Editing a minibinder against the AFT9-1 carrier domain

The starting design was an 87-residue helical minibinder set against the carrier domain of AFT9-1, a highly reducing polyketide synthase from Alternaria alternata.

Target sequence: TRDFEKISQLMALWIGEKVANLVAADASEVDLGSSIADFYVDSLIIIELRNWINRELQASIFIPETMESQNLLSLGAKVASRS

Starting design: SEARVKARAERLLERLRRLQARFERSGQRDEELLRRLSDALEDVEWLASLNPEEFARKFPKLRGPEAQYEELVTLIERPFEAIEAAQ

The binder's second helix lay across target Phe62, Ile63 and Pro64, and its fourth helix rested on target Ser43, Leu44 and Ile47. Between them, the third helix and a loop reached target Asp38, Tyr40, Met67 and Glu68. All structures and changes in binding described here were computed, and none was checked by experiment.

The first trial made R35F in the second helix, where binder Arg35 only grazed target Asn54. The predicted effect on affinity was detrimental. The phenylalanine found no lasting partner, so the contacts did not explain the loss, and the starting design remained the running best.

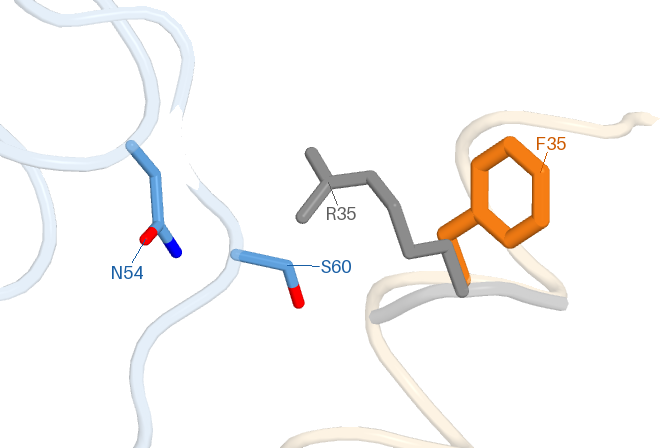
R35F beside target Asn54 and Ser60, with the old side chain gray, the new one orange and target residues blue. The close-ups each come from a single predicted structure, whose polar contacts are dashed; a bond that most other predictions lack is treated as absent in the text.

Trial 2 paired E42R with Q68S. Binder Glu42 lay against target Phe62, while Gln68, in the fourth helix, touched target Asp42 and hydrogen-bonded to target Ser43. As I read the prediction, the pair was a gain for binding, and both edits were carried forward. Binder Arg42 still met target Phe62, and binder Ser68 kept a backbone hydrogen bond to target Ser43. New hydrogen bonds joined binder Arg63 to target Val41 and binder Glu71 to target Ser43. The smaller serine may have let its neighbours settle, though neither edit was tested alone.

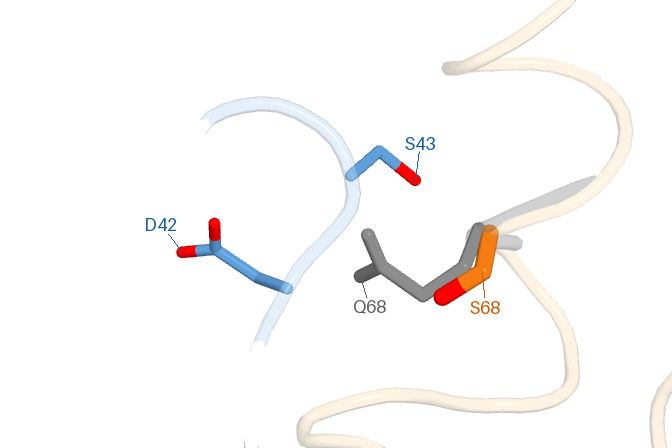
Q68S with target Asp42 and Ser43.

Trial 3 combined F59V and E71L. The binder's loop residue Phe59 rested on target Met67, and its Glu71 hydrogen-bonded to target Ser43. With both edits in place, the binder was predicted to fall far short of the running best. No reliable bound arrangement emerged. Valine covers less surface than phenylalanine and a leucine side chain cannot hydrogen-bond, so either could have contributed.

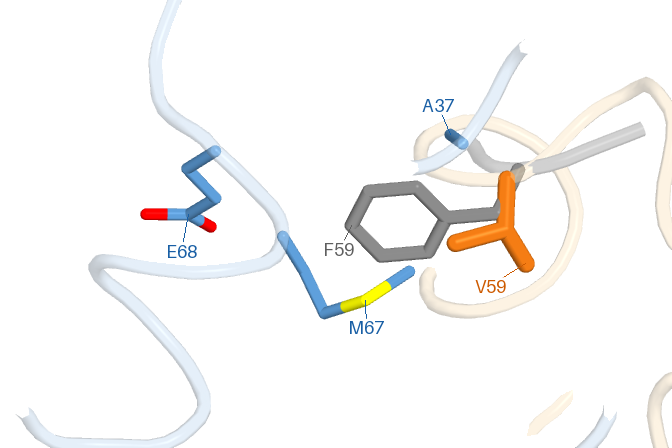
F59V overlaid on the earlier pose, with target Ala37, Met67 and Glu68.

Trial 4 made K61F and I76L. Binder Lys61, in the loop, formed a salt bridge with target Asp38, and Ile76 of the fourth helix touched target Ile63. Computed affinity decreased relative to the running best. The phenylalanine met target Ala37 and Met67, the leucine reached target Ile47 as well as Ile63, and binder Leu62 and Leu72 left target Ile46. The new nonpolar contacts perhaps failed to repay the lost salt bridge.

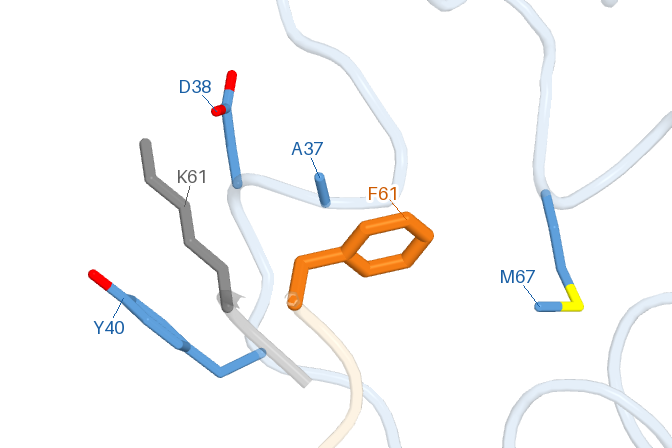
K61F among target Ala37, Asp38, Tyr40 and Met67.

Trial 5 introduced W46N and F59R. Binder Trp46, in the second helix, spread over target Ile63, Pro64 and Met67 and hydrogen-bonded to target Glu68, while binder Phe59 also touched that methionine. The variant was predicted to be a far poorer binder than the running best. It could not be placed on the target with confidence, plausibly because two aromatic rings had been stripped from one largely nonpolar patch.

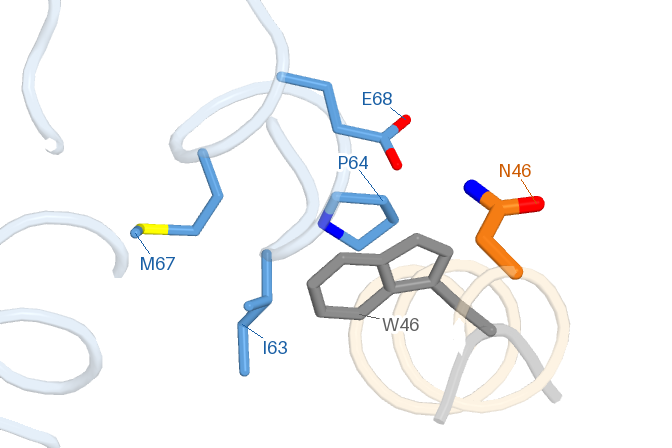
W46N overlaid on the earlier pose, with target Ile63, Pro64, Met67 and Glu68.

Trial 6 made K58L in the third helix, where binder Lys58 lay against target Glu68 in a salt bridge. The expected effect on affinity was strongly detrimental. Leucine made no persistent contact with the target, suggesting that the lysine's reach and positive charge mattered beside this acidic residue.

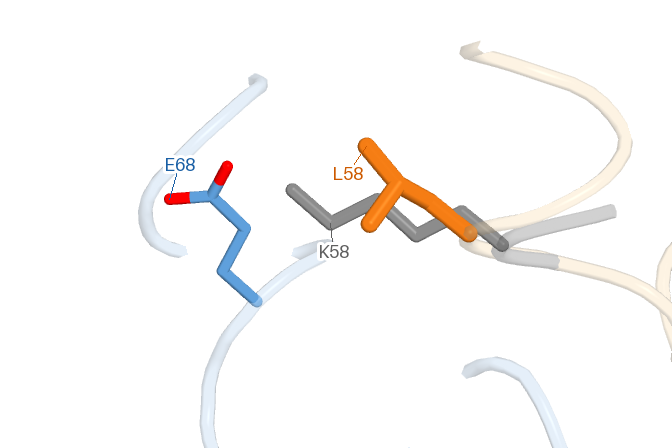
K58L with target Glu68.

Trial 7 joined F59V to L72Y. Binder Phe59 touched target Met67, and Leu72 of the fourth helix nestled among target Ser43, Ile46 and Ile47. I read the prediction as a large loss for binding. The model gave no trustworthy placement. Tyrosine may have been too bulky, but F59V had also appeared in trial 3 and might have accounted for the loss itself.

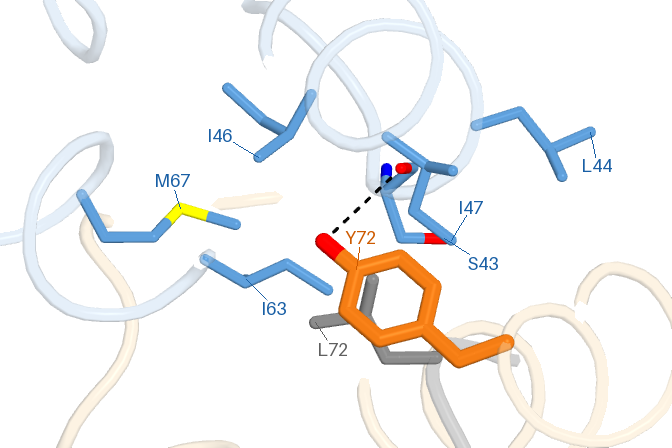
L72Y with target Ser43, Leu44, Ile46, Ile47, Ile63 and Met67.

Trial 8 made W46R alone, replacing the tryptophan that contacted target Ile63, Pro64, Met67 and Glu68. With arginine in place, the modelled binder greatly underperformed the running best, and its position on the target became uncertain. Arginine could in principle pair with the glutamate, so the tryptophan's broad ring was probably what this patch needed.

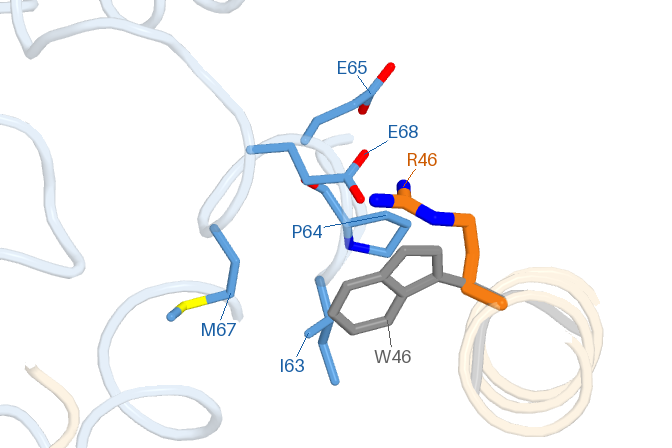
W46R overlaid on the earlier pose, with target Ile63, Pro64, Glu65, Met67 and Glu68.

Trial 9 made two loop edits, F59Y and L62K. Binder Phe59 touched target Met67, and binder Leu62 touched target Val41, Ile46 and Met67. Predicted affinity was roughly maintained, and the running best stayed unchanged. The tyrosine kept the methionine contact and added a hydrogen bond to target Glu68, while the lysine had no steady partner. The binder shifted, gaining contacts with target Arg55 and Ser60 but losing its salt bridge to target Asp38 and backbone bond to target Val41. Gains and losses may have cancelled.

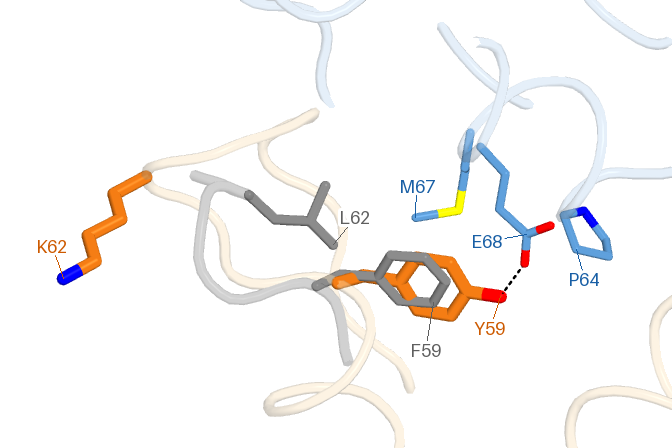
F59Y and L62K with target Pro64, Met67 and Glu68, the old binder overlaid on the new pose.

Trial 10 made R63M. Binder Arg63, in the loop, lay against target Tyr40 and Asp42 and shared a backbone hydrogen bond with target Val41. The prediction made this a likely poorer binder than the running best. Methionine preserved the backbone bond and the tyrosine contact but lost the aspartate, which presumably suited arginine's guanidinium group better.

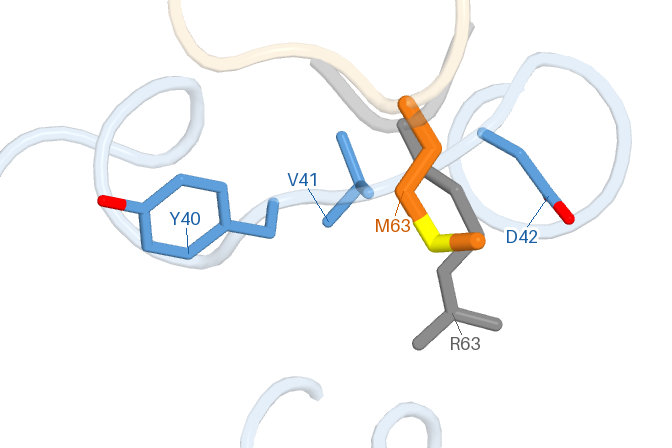
R63M with target Tyr40, Val41 and Asp42.

Trial 11 made L50Y in the loop after the second helix, where binder Leu50 had no regular contact with the target. The predicted effect on affinity was beneficial, and the edit was kept. The tyrosine hydrogen-bonded to target Glu68, probably helping by giving an idle position a polar partner. Elsewhere, binder Phe59 gained target Ala37, while binder Leu62 drew away from target Val41 and Ile46.

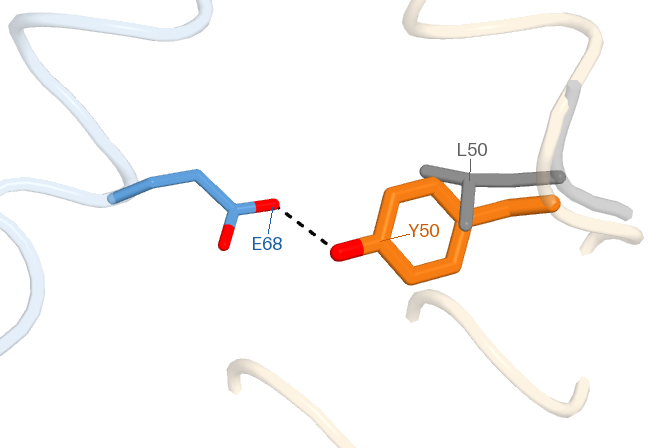
L50Y with target Glu68.

Trial 12 made L75A in the fourth helix, where binder Leu75 covered target Ser43, Leu44 and Ile47. As I saw it, the computed result was a large loss for binding. Alanine reached only the isoleucine, and binder Ser68 lost its backbone bond to target Ser43. A new salt bridge from binder Arg42 to target Glu65 apparently could not replace the leucine's nonpolar bulk.

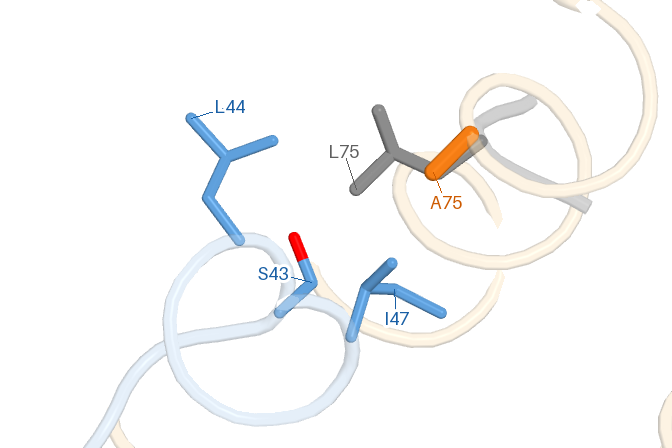
L75A with target Ser43, Leu44 and Ile47.

Trial 13 made R63K, at the arginine lying along target Tyr40, Val41 and Asp42. With lysine in place, the binder was predicted to trail the running best badly, and no dependable complex emerged. Positive charge alone thus seemed insufficient. Together with R63M, this pointed to arginine's flat, hydrogen-bonding tip, although the contacts did not show why lysine fared so poorly.

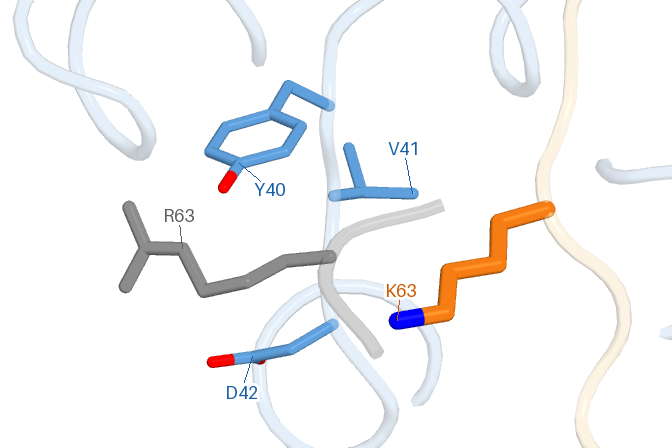
R63K overlaid on the earlier pose, with target Tyr40, Val41 and Asp42.

Trial 14 combined Y50F and L72P. Binder Tyr50 hydrogen-bonded to target Glu68, and binder Leu72 rested on target Ser43 and Ile47. Modelled affinity decreased sharply against the running best, leaving no convincing bound structure. Phenylalanine lacks the bonding hydroxyl and proline tends to break helices, but their shares of the loss could not be separated.

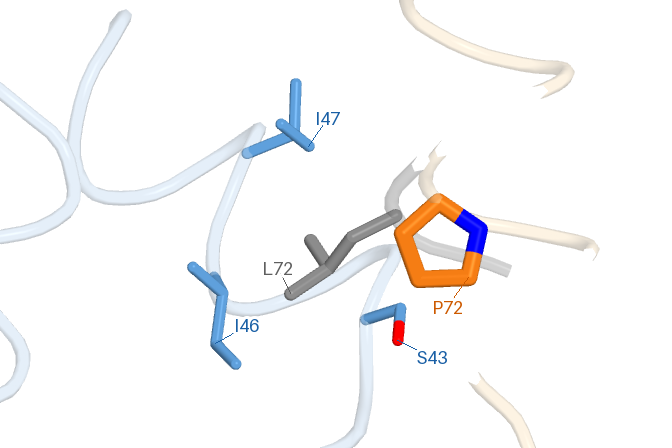
L72P overlaid on the earlier pose, with target Ser43, Ile46 and Ile47.

Trial 15 paired D43E with R63K. Binder Asp43, in the second helix, formed a salt bridge with target Arg50 and a hydrogen bond to the backbone of target Ile63, while binder Arg63 lay along target Tyr40 to Asp42. This variant was expected to bind far more poorly than the running best, and it had no reliable placement. Since R63K had done as much alone, the trial said little about D43E.

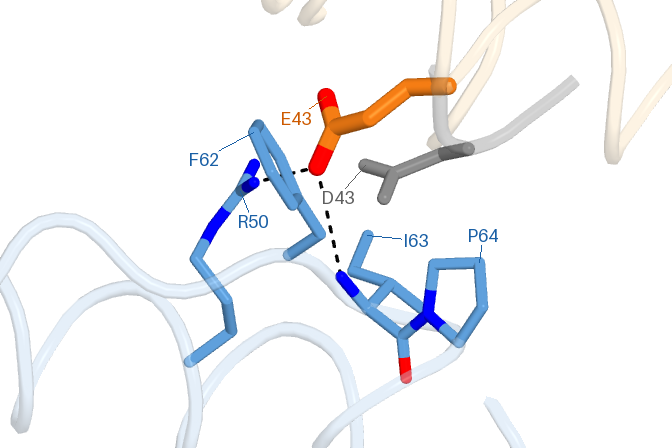
D43E with target Arg50, Phe62, Ile63 and Pro64.

Trial 16 made L62W and R63F. Binder Leu62 now only brushed target Ala37, Tyr40, Val41, Ile46 and Met67, while binder Arg63 held target Tyr40 to Asp42. The computed effect on affinity was severely detrimental, with no clear seating on the target. Losing the arginine may have been enough, and two large rings may also have crowded the loop.

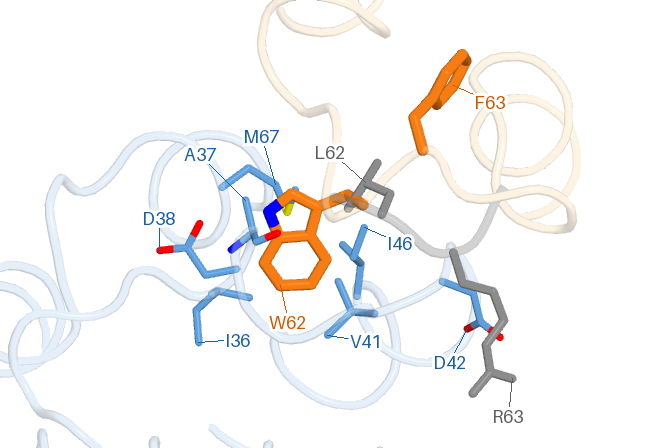
L62W and R63F overlaid on the earlier pose, with target residues including Ala37, Val41, Asp42, Ile46 and Met67.

Trial 17 made D39Q and R42F in the second helix, where binder Asp39 and Arg42 both touched target Phe62. I took the prediction as a gain for binding, and both edits entered the running best. Each kept that contact. The glutamine also met target Arg50 and hydrogen-bonded to target Asn54, while the phenylalanine extended onto target Pro64. Longer polar reach and wider nonpolar coverage could each have helped.

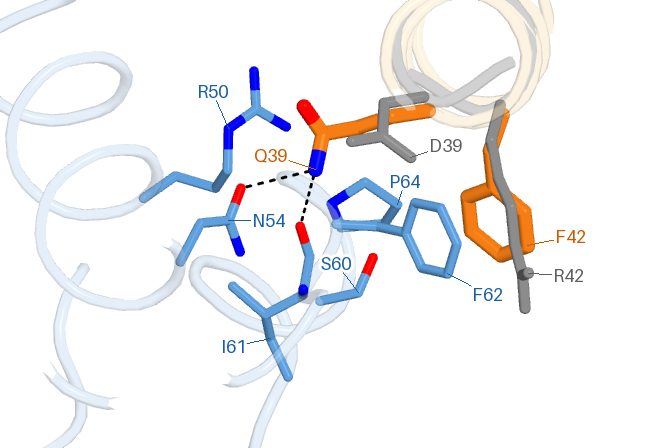
D39Q and R42F with target Arg50, Asn54, Ser60, Ile61, Phe62 and Pro64.

Trial 18 made F42H, at the binder ring lying on target Phe62 and Pro64. With histidine in place, the binder roughly matched the running best in predicted binding, and the edit was not adopted. Histidine touched the same residues, suggesting that either flat ring could serve.

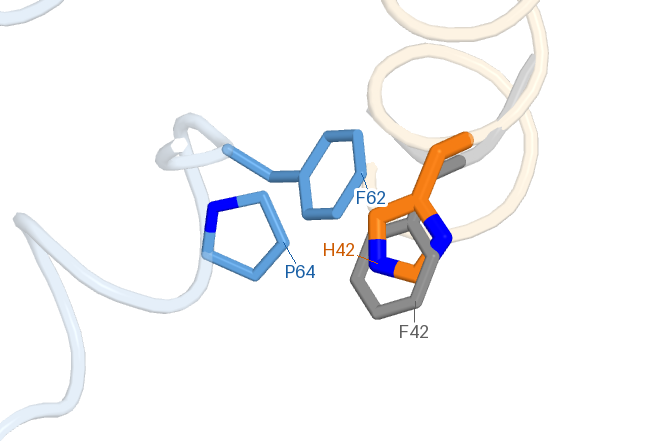
F42H with target Phe62 and Pro64.

The best design overall came from trial 17. It differed from the start by D39Q, E42F (by way of arginine), L50Y and Q68S, and was predicted to bind far better, with a confidently modelled interface.

Final design: SEARVKARAERLLERLRRLQARFERSGQRDEELLRRLSQALFDVEWLASYNPEEFARKFPKLRGPEASYEELVTLIERPFEAIEAAQ

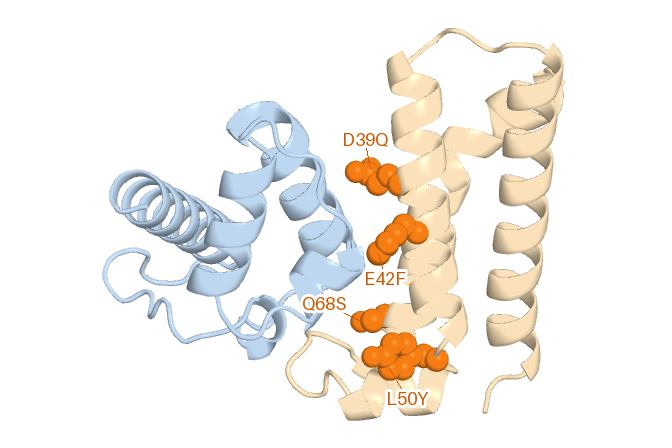
The final complex, with the target pale blue, the binder pale orange and side chains that differ from the start as orange spheres.

The predictions favored a binder that covered two largely nonpolar patches. Around target Phe62, Ile63, Pro64 and Met67, they favored tryptophan at binder position 46, a ring such as phenylalanine or histidine at 42 and, judging from paired edits, an aromatic residue at 59. Around target Leu44 and Ile47, they favored the bulk of binder Leu75, with binder Leu72 and Ile76 continuing the nonpolar face.

At the edges, the favored design matched polar partners: binder Lys58 and Tyr50 for target Glu68, binder Lys61 for target Asp38, binder Asp43 and Gln39 for target Arg50 and Asn54, and binder Ser68 and Glu71 for target Ser43. Arginine outdid every replacement tried at binder position 63. The predictions argued against shrinking the nonpolar anchors, trading salt-bridging lysines for greasy residues, risking proline in the fourth helix, or assuming that a side chain of like charge would do the same job.